# Minibinder design against a Leeuwenhoekiella DUF7793 protein

The target was a DUF7793 domain-containing protein from Leeuwenhoekiella.

Target sequence: MTMHNFLETDYARMRIADSILYFEYKPTQIRGIELARRIVSDRIQFQNGRAYPVLCDASNLLDADTIARNFFAYEGTLLTKAISFLVQPIHNKARAEFFVQSNTHLVPTGIFTNEEQALDFLKSYI

Starting minibinder sequence: MSEEEREFRRRNGKKHLRVFVKRLEEYGDVDMVLEYAQYAVRGNGKIKDPEKKEKIKKMLKELADKYDEEGKIDEEELERLVDLILEQ

In silico complex, binder last:
């Protein structure tokens, strides 16, 4: 049986496959609480009440301000079993490390520059 | 729901609700916190009973007020709140 679970918005693409939620940011800037709440709400509705390990591909994300980053660090973990952040090697790692340090007590979280390693981290949380 | 899944939801629900209680004054919106608590504990099941929703909001407010006054979360009451939200 094949299930099609896909959502595209102006800021991201997301899909569910093999019990993992894939979330890919488009090139975009995230400013303020209103957009941050919309982003989390859209994912929660897309998940239809089920929790998943999440692969969050932030490699294309241009910026997220302090308000958005704080919101994602706490409320952004709703309905996640674990989170892998996929980042580009040099530009995004320091920013993603801030999120990992600020929310590691809520869900298991890792930062990776390699998709295979990011998925390997998630496997034990399916 | 299996007993293992219920226990997992109770533990993770408690983790999230502790954060939401500490931040309730910052949010200033107990209805929003109720919505997030439902997601954290129940997933997609909305609580329909108006009296149960009001009881949960009162408990959230009381926990938040105690935290603001004493700097501590009343852990027994937090567990009761999670259990109340988890009930059908």
């Amino acid at each position: 049986m094949t299930m099609h679970n896909f959502l595209e918005t102006d800021y991201a693409r997301m899909r569910i496959a093999d019990s993992i939620l894939y979330f890919e940011y488009k090139p975009t800037q995230i400013r303020g609480i209103e957009l941050a709440r919309r982003i989390v709400s859209d994912r929660i509705q897309f998940q239809n009440g089920r929790a998943y390990p999440v692969l969050c591909d932030a490699s294309n994300l241009l910026d997220a301000d302090t308000i958005a980053r704080n919101f994602f660090a706490y409320e952004g973990t709703l309905l996640t079993k674990a989170i892998s952040f996929l980042v580009q090697p040099i530009h995004n790692k320091a920013r993603a490390e801030f999120f990992v340090q600020s929310n590691t007590h809520l869900v298991p979280t890792g930062i990776f520059t390699n998709e295979e390693q990011a998925l390997d981290f998630l496997k034990s949380y399916i | 729901m299996s007993e293992e899944e219920r226990e997992f939801r109770r533990r993770n629900g408690k983790k999230h609700l502790r954060v939401f209680v500490k931040r309730l004054e910052e949010y200033g919106d107990v209805d929003m916190v109720l919505e997030y608590a439902q997601y954290a504990v129940r997933g997609n099941g909305k609580i329909k009973d108006p009296e149960k929703k009001e009881k949960i909001k009162k408990m959230l407010k009381e926990l938040a007020d105690k935290y603001d006054e004493e700097g501590k979360i009343d852990e027994e009451e937090l567990e009761r709140l999670v259990d109340l939200i988890l009930e059908q």

All structures and outcomes described here were predicted by computation, and none was verified by measurement.

## Binder positions 39 and 32 on helix 2

Next to the starting design, the Y39F variant was predicted to bind the target worse. The replacement removed a hydroxyl from helix 2. Neither design could be placed reliably on the target, so no contacts explained the difference. The starting design remained the incumbent, the best so far and the basis for the next replacement.

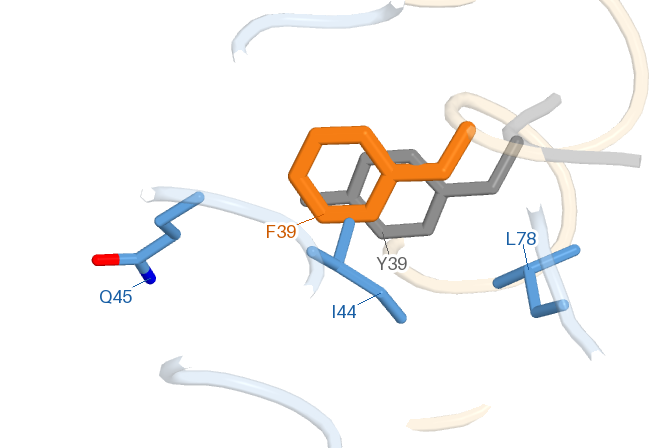
Y39F, with the old side chain in gray, the new one in orange and target residues I44, Q45 and L78 in blue. The close-ups each come from a single predicted structure, whose polar contacts are dashed; the text counts only contacts that most of the models share.

Within helix 2, the M32E change increased the binder's predicted affinity. The binder now took up a defined position, with E32 forming a salt bridge to target R37. A charge pair that methionine could not offer probably helped to anchor the helix. This design became the incumbent.

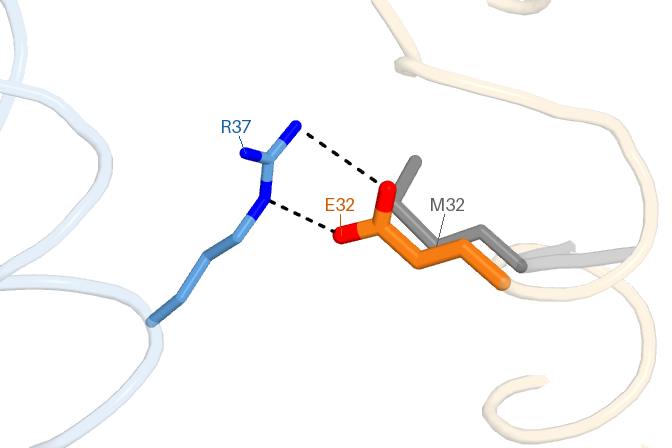
M32E beside target R37.

## Both helices, around target L78 and R37

H16Y was annotated as strongly affinity-enhancing in the prediction. On helix 1, H16 had hydrogen-bonded to target T77 and rested against target L78 and L106. Tyrosine kept these interactions and added a hydrogen bond to the T77 backbone, plausibly through its longer reach. Binder F20 also gained contact with target E75 and L78. H16Y was carried forward.

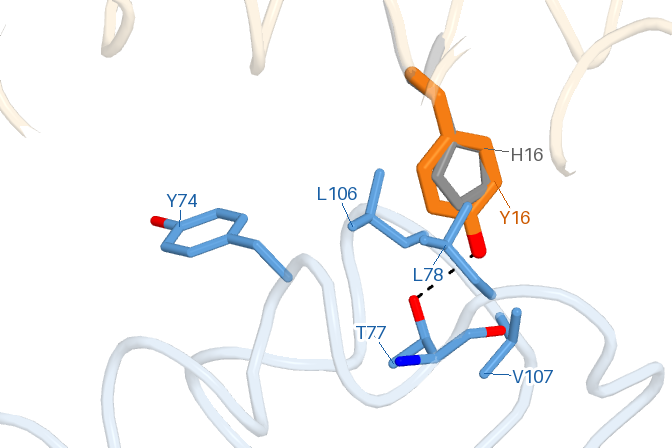
H16Y among target Y74, T77, L78, L106 and V107.

Compared with this new incumbent, a repeat of Y39F was predicted to bind worse. Y39 had lain against target I44 and L79, whereas phenylalanine kept only I44. The hydroxyl may have helped to position the ring, and tyrosine stayed.

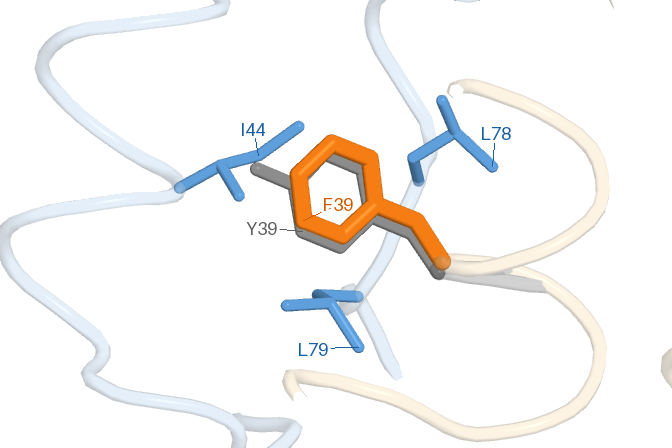
Y39F with target I44, L78 and L79.

The E32I replacement decreased the computed affinity and was dropped. Glutamate had both leaned on target R37 and paired with its charge, while isoleucine only grazed it. Binder N44 also lost contact with target G49. Together with M32E, this suggested that position 32 needed a negative charge more than hydrophobic bulk.

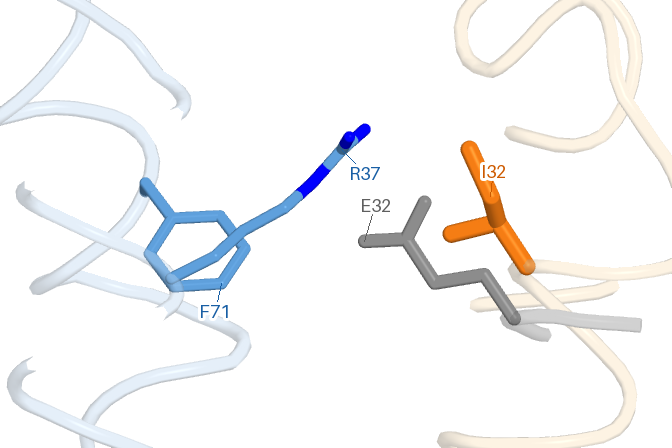
E32I with target R37 and F71.

The prediction marked Y16R as affinity-reducing. Arginine still hydrogen-bonded to target T77 and touched L78, but gave up the T77 backbone bond and the L106 contact. Elsewhere, binder K15 lost its bond to the target L106 backbone, and binder Y36 lost target F71. Binder R23 shifted from target Y74 to N70 and F71, and the backbone of binder Y27 bonded to target R37. These gains apparently did not make up for the fit of tyrosine, which was retained.

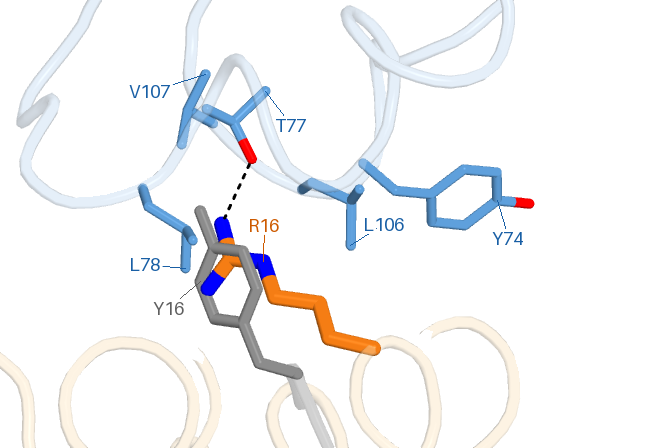
Y16R among target Y74, T77, L78, L106 and V107.

## Helix 2 and the loop after it

Next to the incumbent, the A40E variant was predicted to bind far worse. A40, on helix 2, had only brushed target L78, and with glutamate the binder had no reliable placement. A larger, charged side chain was probably hard to accommodate beside that leucine, and alanine stayed.

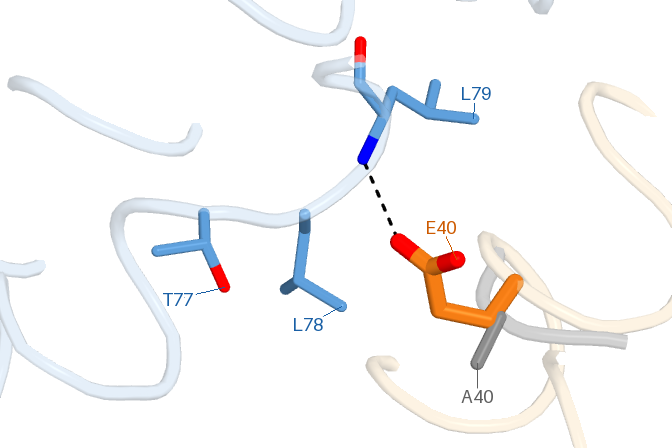
A40E with target T77, L78 and L79.

On the same helix, the Y36H change sharply decreased the modelled affinity and was discarded. Y36 had spread across target F71, E75 and L78, while the histidine design yielded no trustworthy arrangement of the complex. The smaller, more polar ring presumably covered this largely hydrophobic patch poorly.

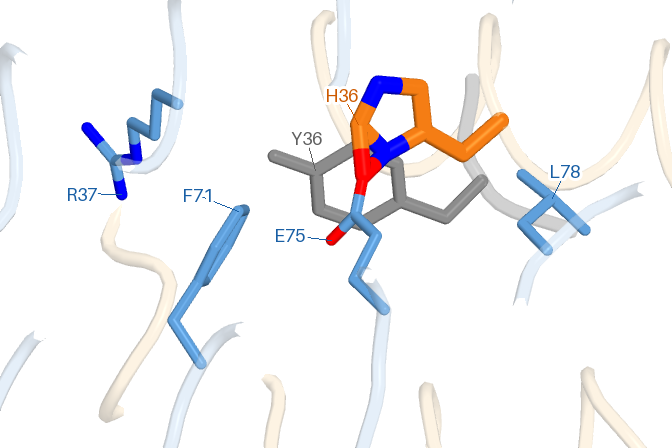
Y36H with target R37, F71, E75 and L78.

N44R was computed to be strongly affinity-reducing. In the loop after helix 2, both asparagine and arginine sat against target G49, but arginine also brought a positive charge close to target R50. Repulsion was the likely cost, and N44 was kept.

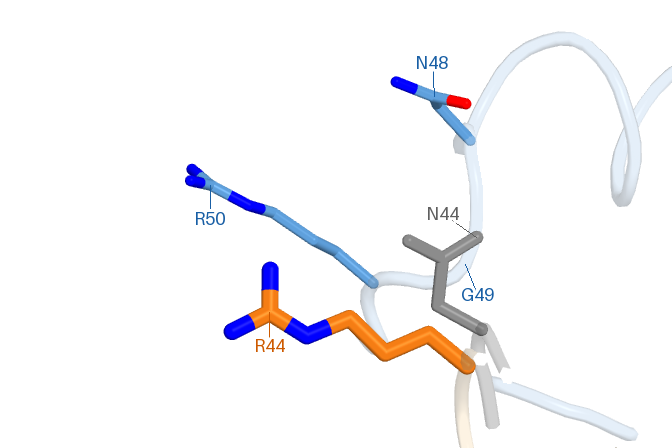
N44R with target N48, G49 and R50.

## Helix 1 and the loop after it

Against the incumbent, the V19I variant was expected to bind worse. V19, on helix 1, had contacted target Y74, and isoleucine reached target L106 as well. The contacts did not explain the decline, and valine stayed.

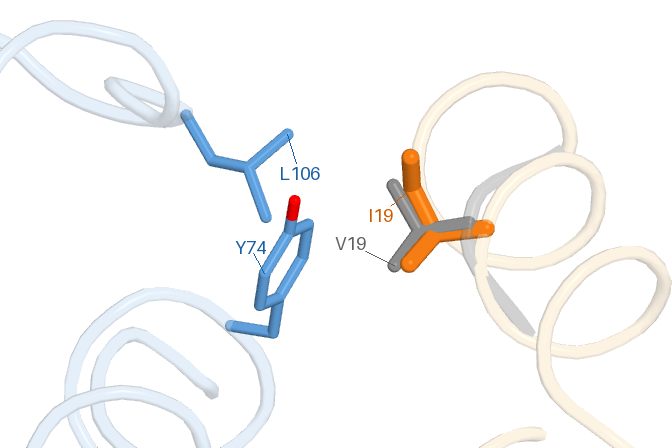
V19I with target Y74 and L106.

Earlier in helix 1, the F8W change increased the predicted affinity. F8 had made no consistent contact with the target, whereas tryptophan settled against target A51. The larger ring probably bridged a gap, enough to outweigh binder F20 losing touch with target L78. This design became the incumbent.

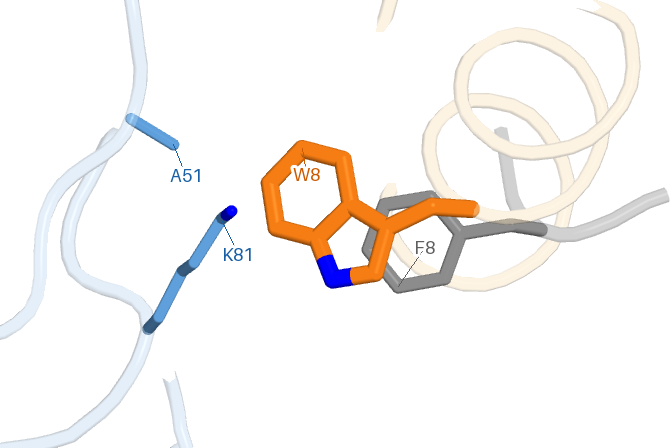
F8W with target A51 and K81.

The predicted annotation for Y27F was strongly affinity-reducing. From the loop between helices 1 and 2, Y27 had lain against target E75 and hydrogen-bonded to it. Phenylalanine preserved the ring contact but could not form the bond. Binder F20 regained target L78 as binder Y39 lost it. Since only a hydroxyl had been removed, its bond to E75 was probably important, and Y27 was retained.

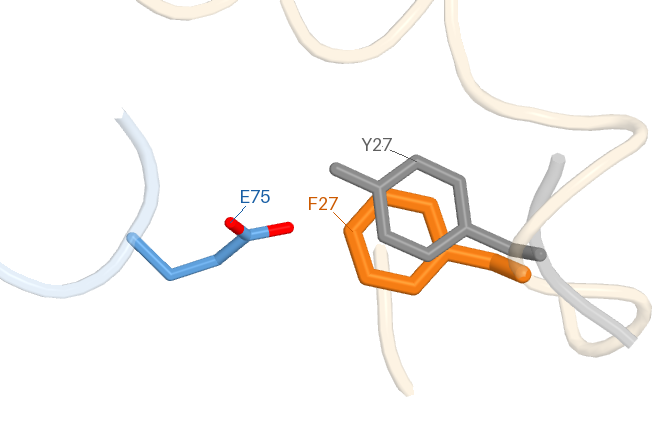
Y27F beside target E75.

Next to the incumbent, the K15I variant was modelled as binding far worse. K15, on helix 1, had run along target L106 and hydrogen-bonded to its backbone. With isoleucine the binder's placement became uncertain, leaving no new contacts to inspect. A side chain branched close to the backbone may have fitted poorly here, and lysine stayed.

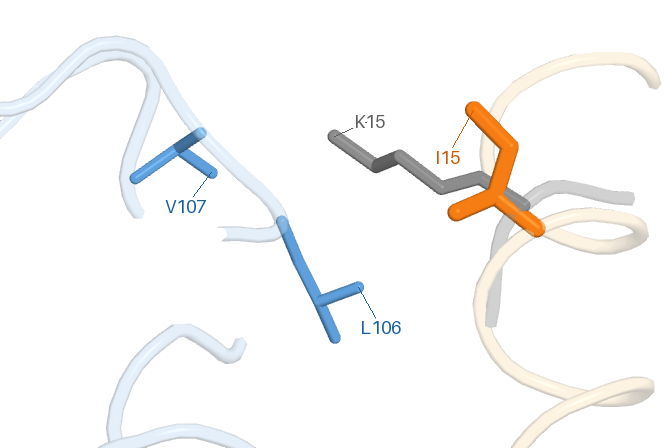
K15I with target L106 and V107.

## Both helices, around target L79, Q45 and L106

Within helix 1, the R9F change increased the computed affinity. R9 had merely skimmed target G49, while phenylalanine rested on target L79. Binder E5 also gained a salt bridge to target R50, and binder W8 reached target K81. The ring probably suited the leucine, and removing a positive charge near R50 and K81 may have helped too. R9F was carried forward.

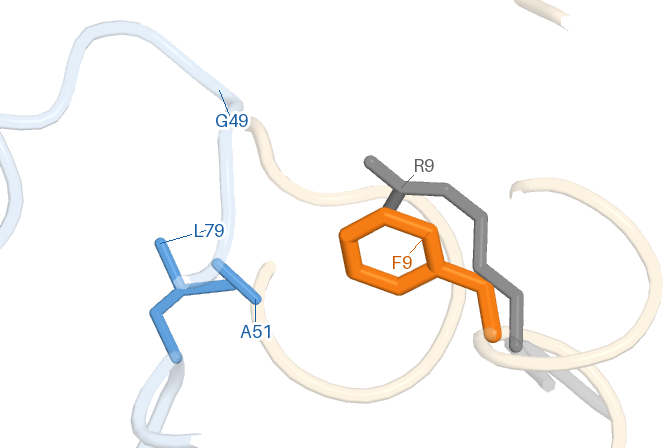
R9F with target G49, A51 and L79.

Y39R was predicted to be strongly affinity-reducing and was not kept. In this incumbent, Y39 on helix 2 touched target I44 and hydrogen-bonded to target Q45. Arginine held on to I44 but lost the bond. As phenylalanine had also fallen short, the position appeared to need ring and hydroxyl together.

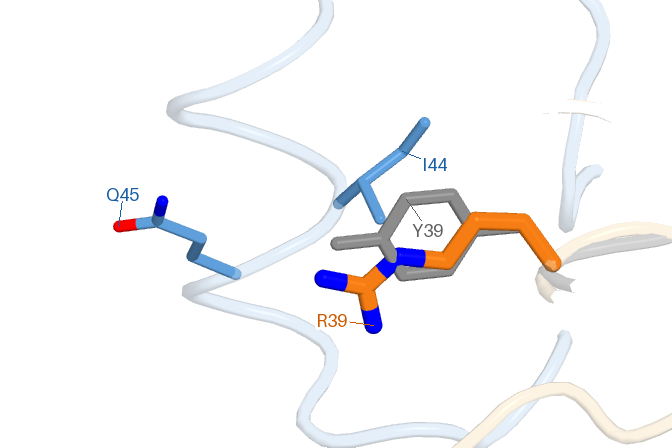
Y39R with target I44 and Q45.

The K15F variant and the incumbent were predicted to bind about equally well. Phenylalanine lost lysine's hydrogen bond to the target L106 backbone but stayed against that residue, which binder V19 now touched too. The bond therefore seemed dispensable when hydrophobic contact could compensate, something isoleucine had apparently not achieved. The incumbent kept K15.

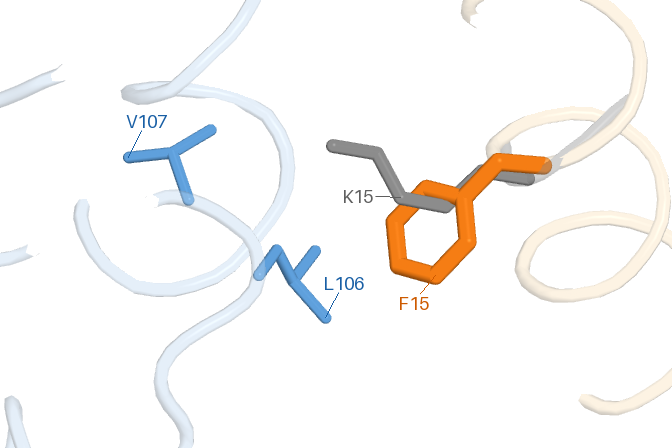
K15F with target L106 and V107.

## The whole interface

The best design overall was F8W/R9F/H16Y/M32E. It was predicted to bind far better than the starting design, and its interface was modelled with confidence.

Final sequence: MSEEEREWFRRNGKKYLRVFVKRLEEYGDVDEVLEYAQYAVRGNGKIKDPEKKEKIKKMLKELADKYDEEGKIDEEELERLVDLILEQ

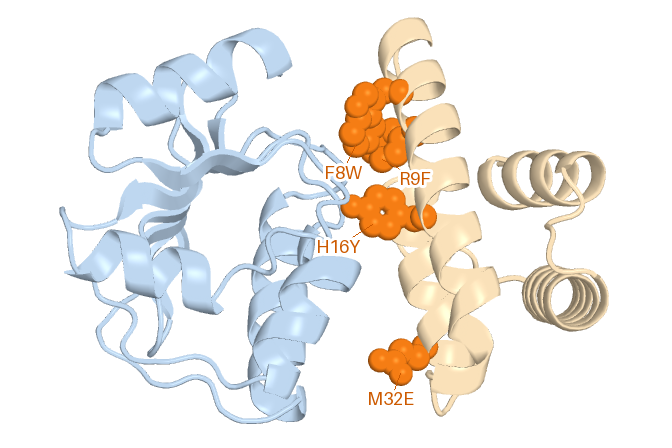
The final complex, with the target in pale blue, the binder in pale orange and the side chains of F8W/R9F/H16Y/M32E as orange spheres.

The predictions favored an interface built on binder tyrosines. Y16 gave the largest gain, bonding to target T77 while lying against L78 and L106. Y27 and Y39 each combined a ring contact with a hydrogen bond, to target E75 and Q45 respectively, and Y36 covered target F71, E75 and L78.

Around these, the predictions favored large aromatics early in helix 1, with W8 against target A51 and K81 and F9 against target L79. Acidic side chains suited the target's arginines, with binder E32 facing R37 and binder E5 facing R50, although E5 was never varied. At binder position 15, either lysine or phenylalanine served against target L106.

The changes to avoid in the binder, by the same predictions, were removing the hydroxyl at 27 or 39, exchanging tyrosine for arginine at 16 or 39 or for histidine at 36, and making 32 hydrophobic. Also disfavored were isoleucine at 15 or 19, glutamate in place of the small A40 beside target L78, and arginine at 44 near target R50.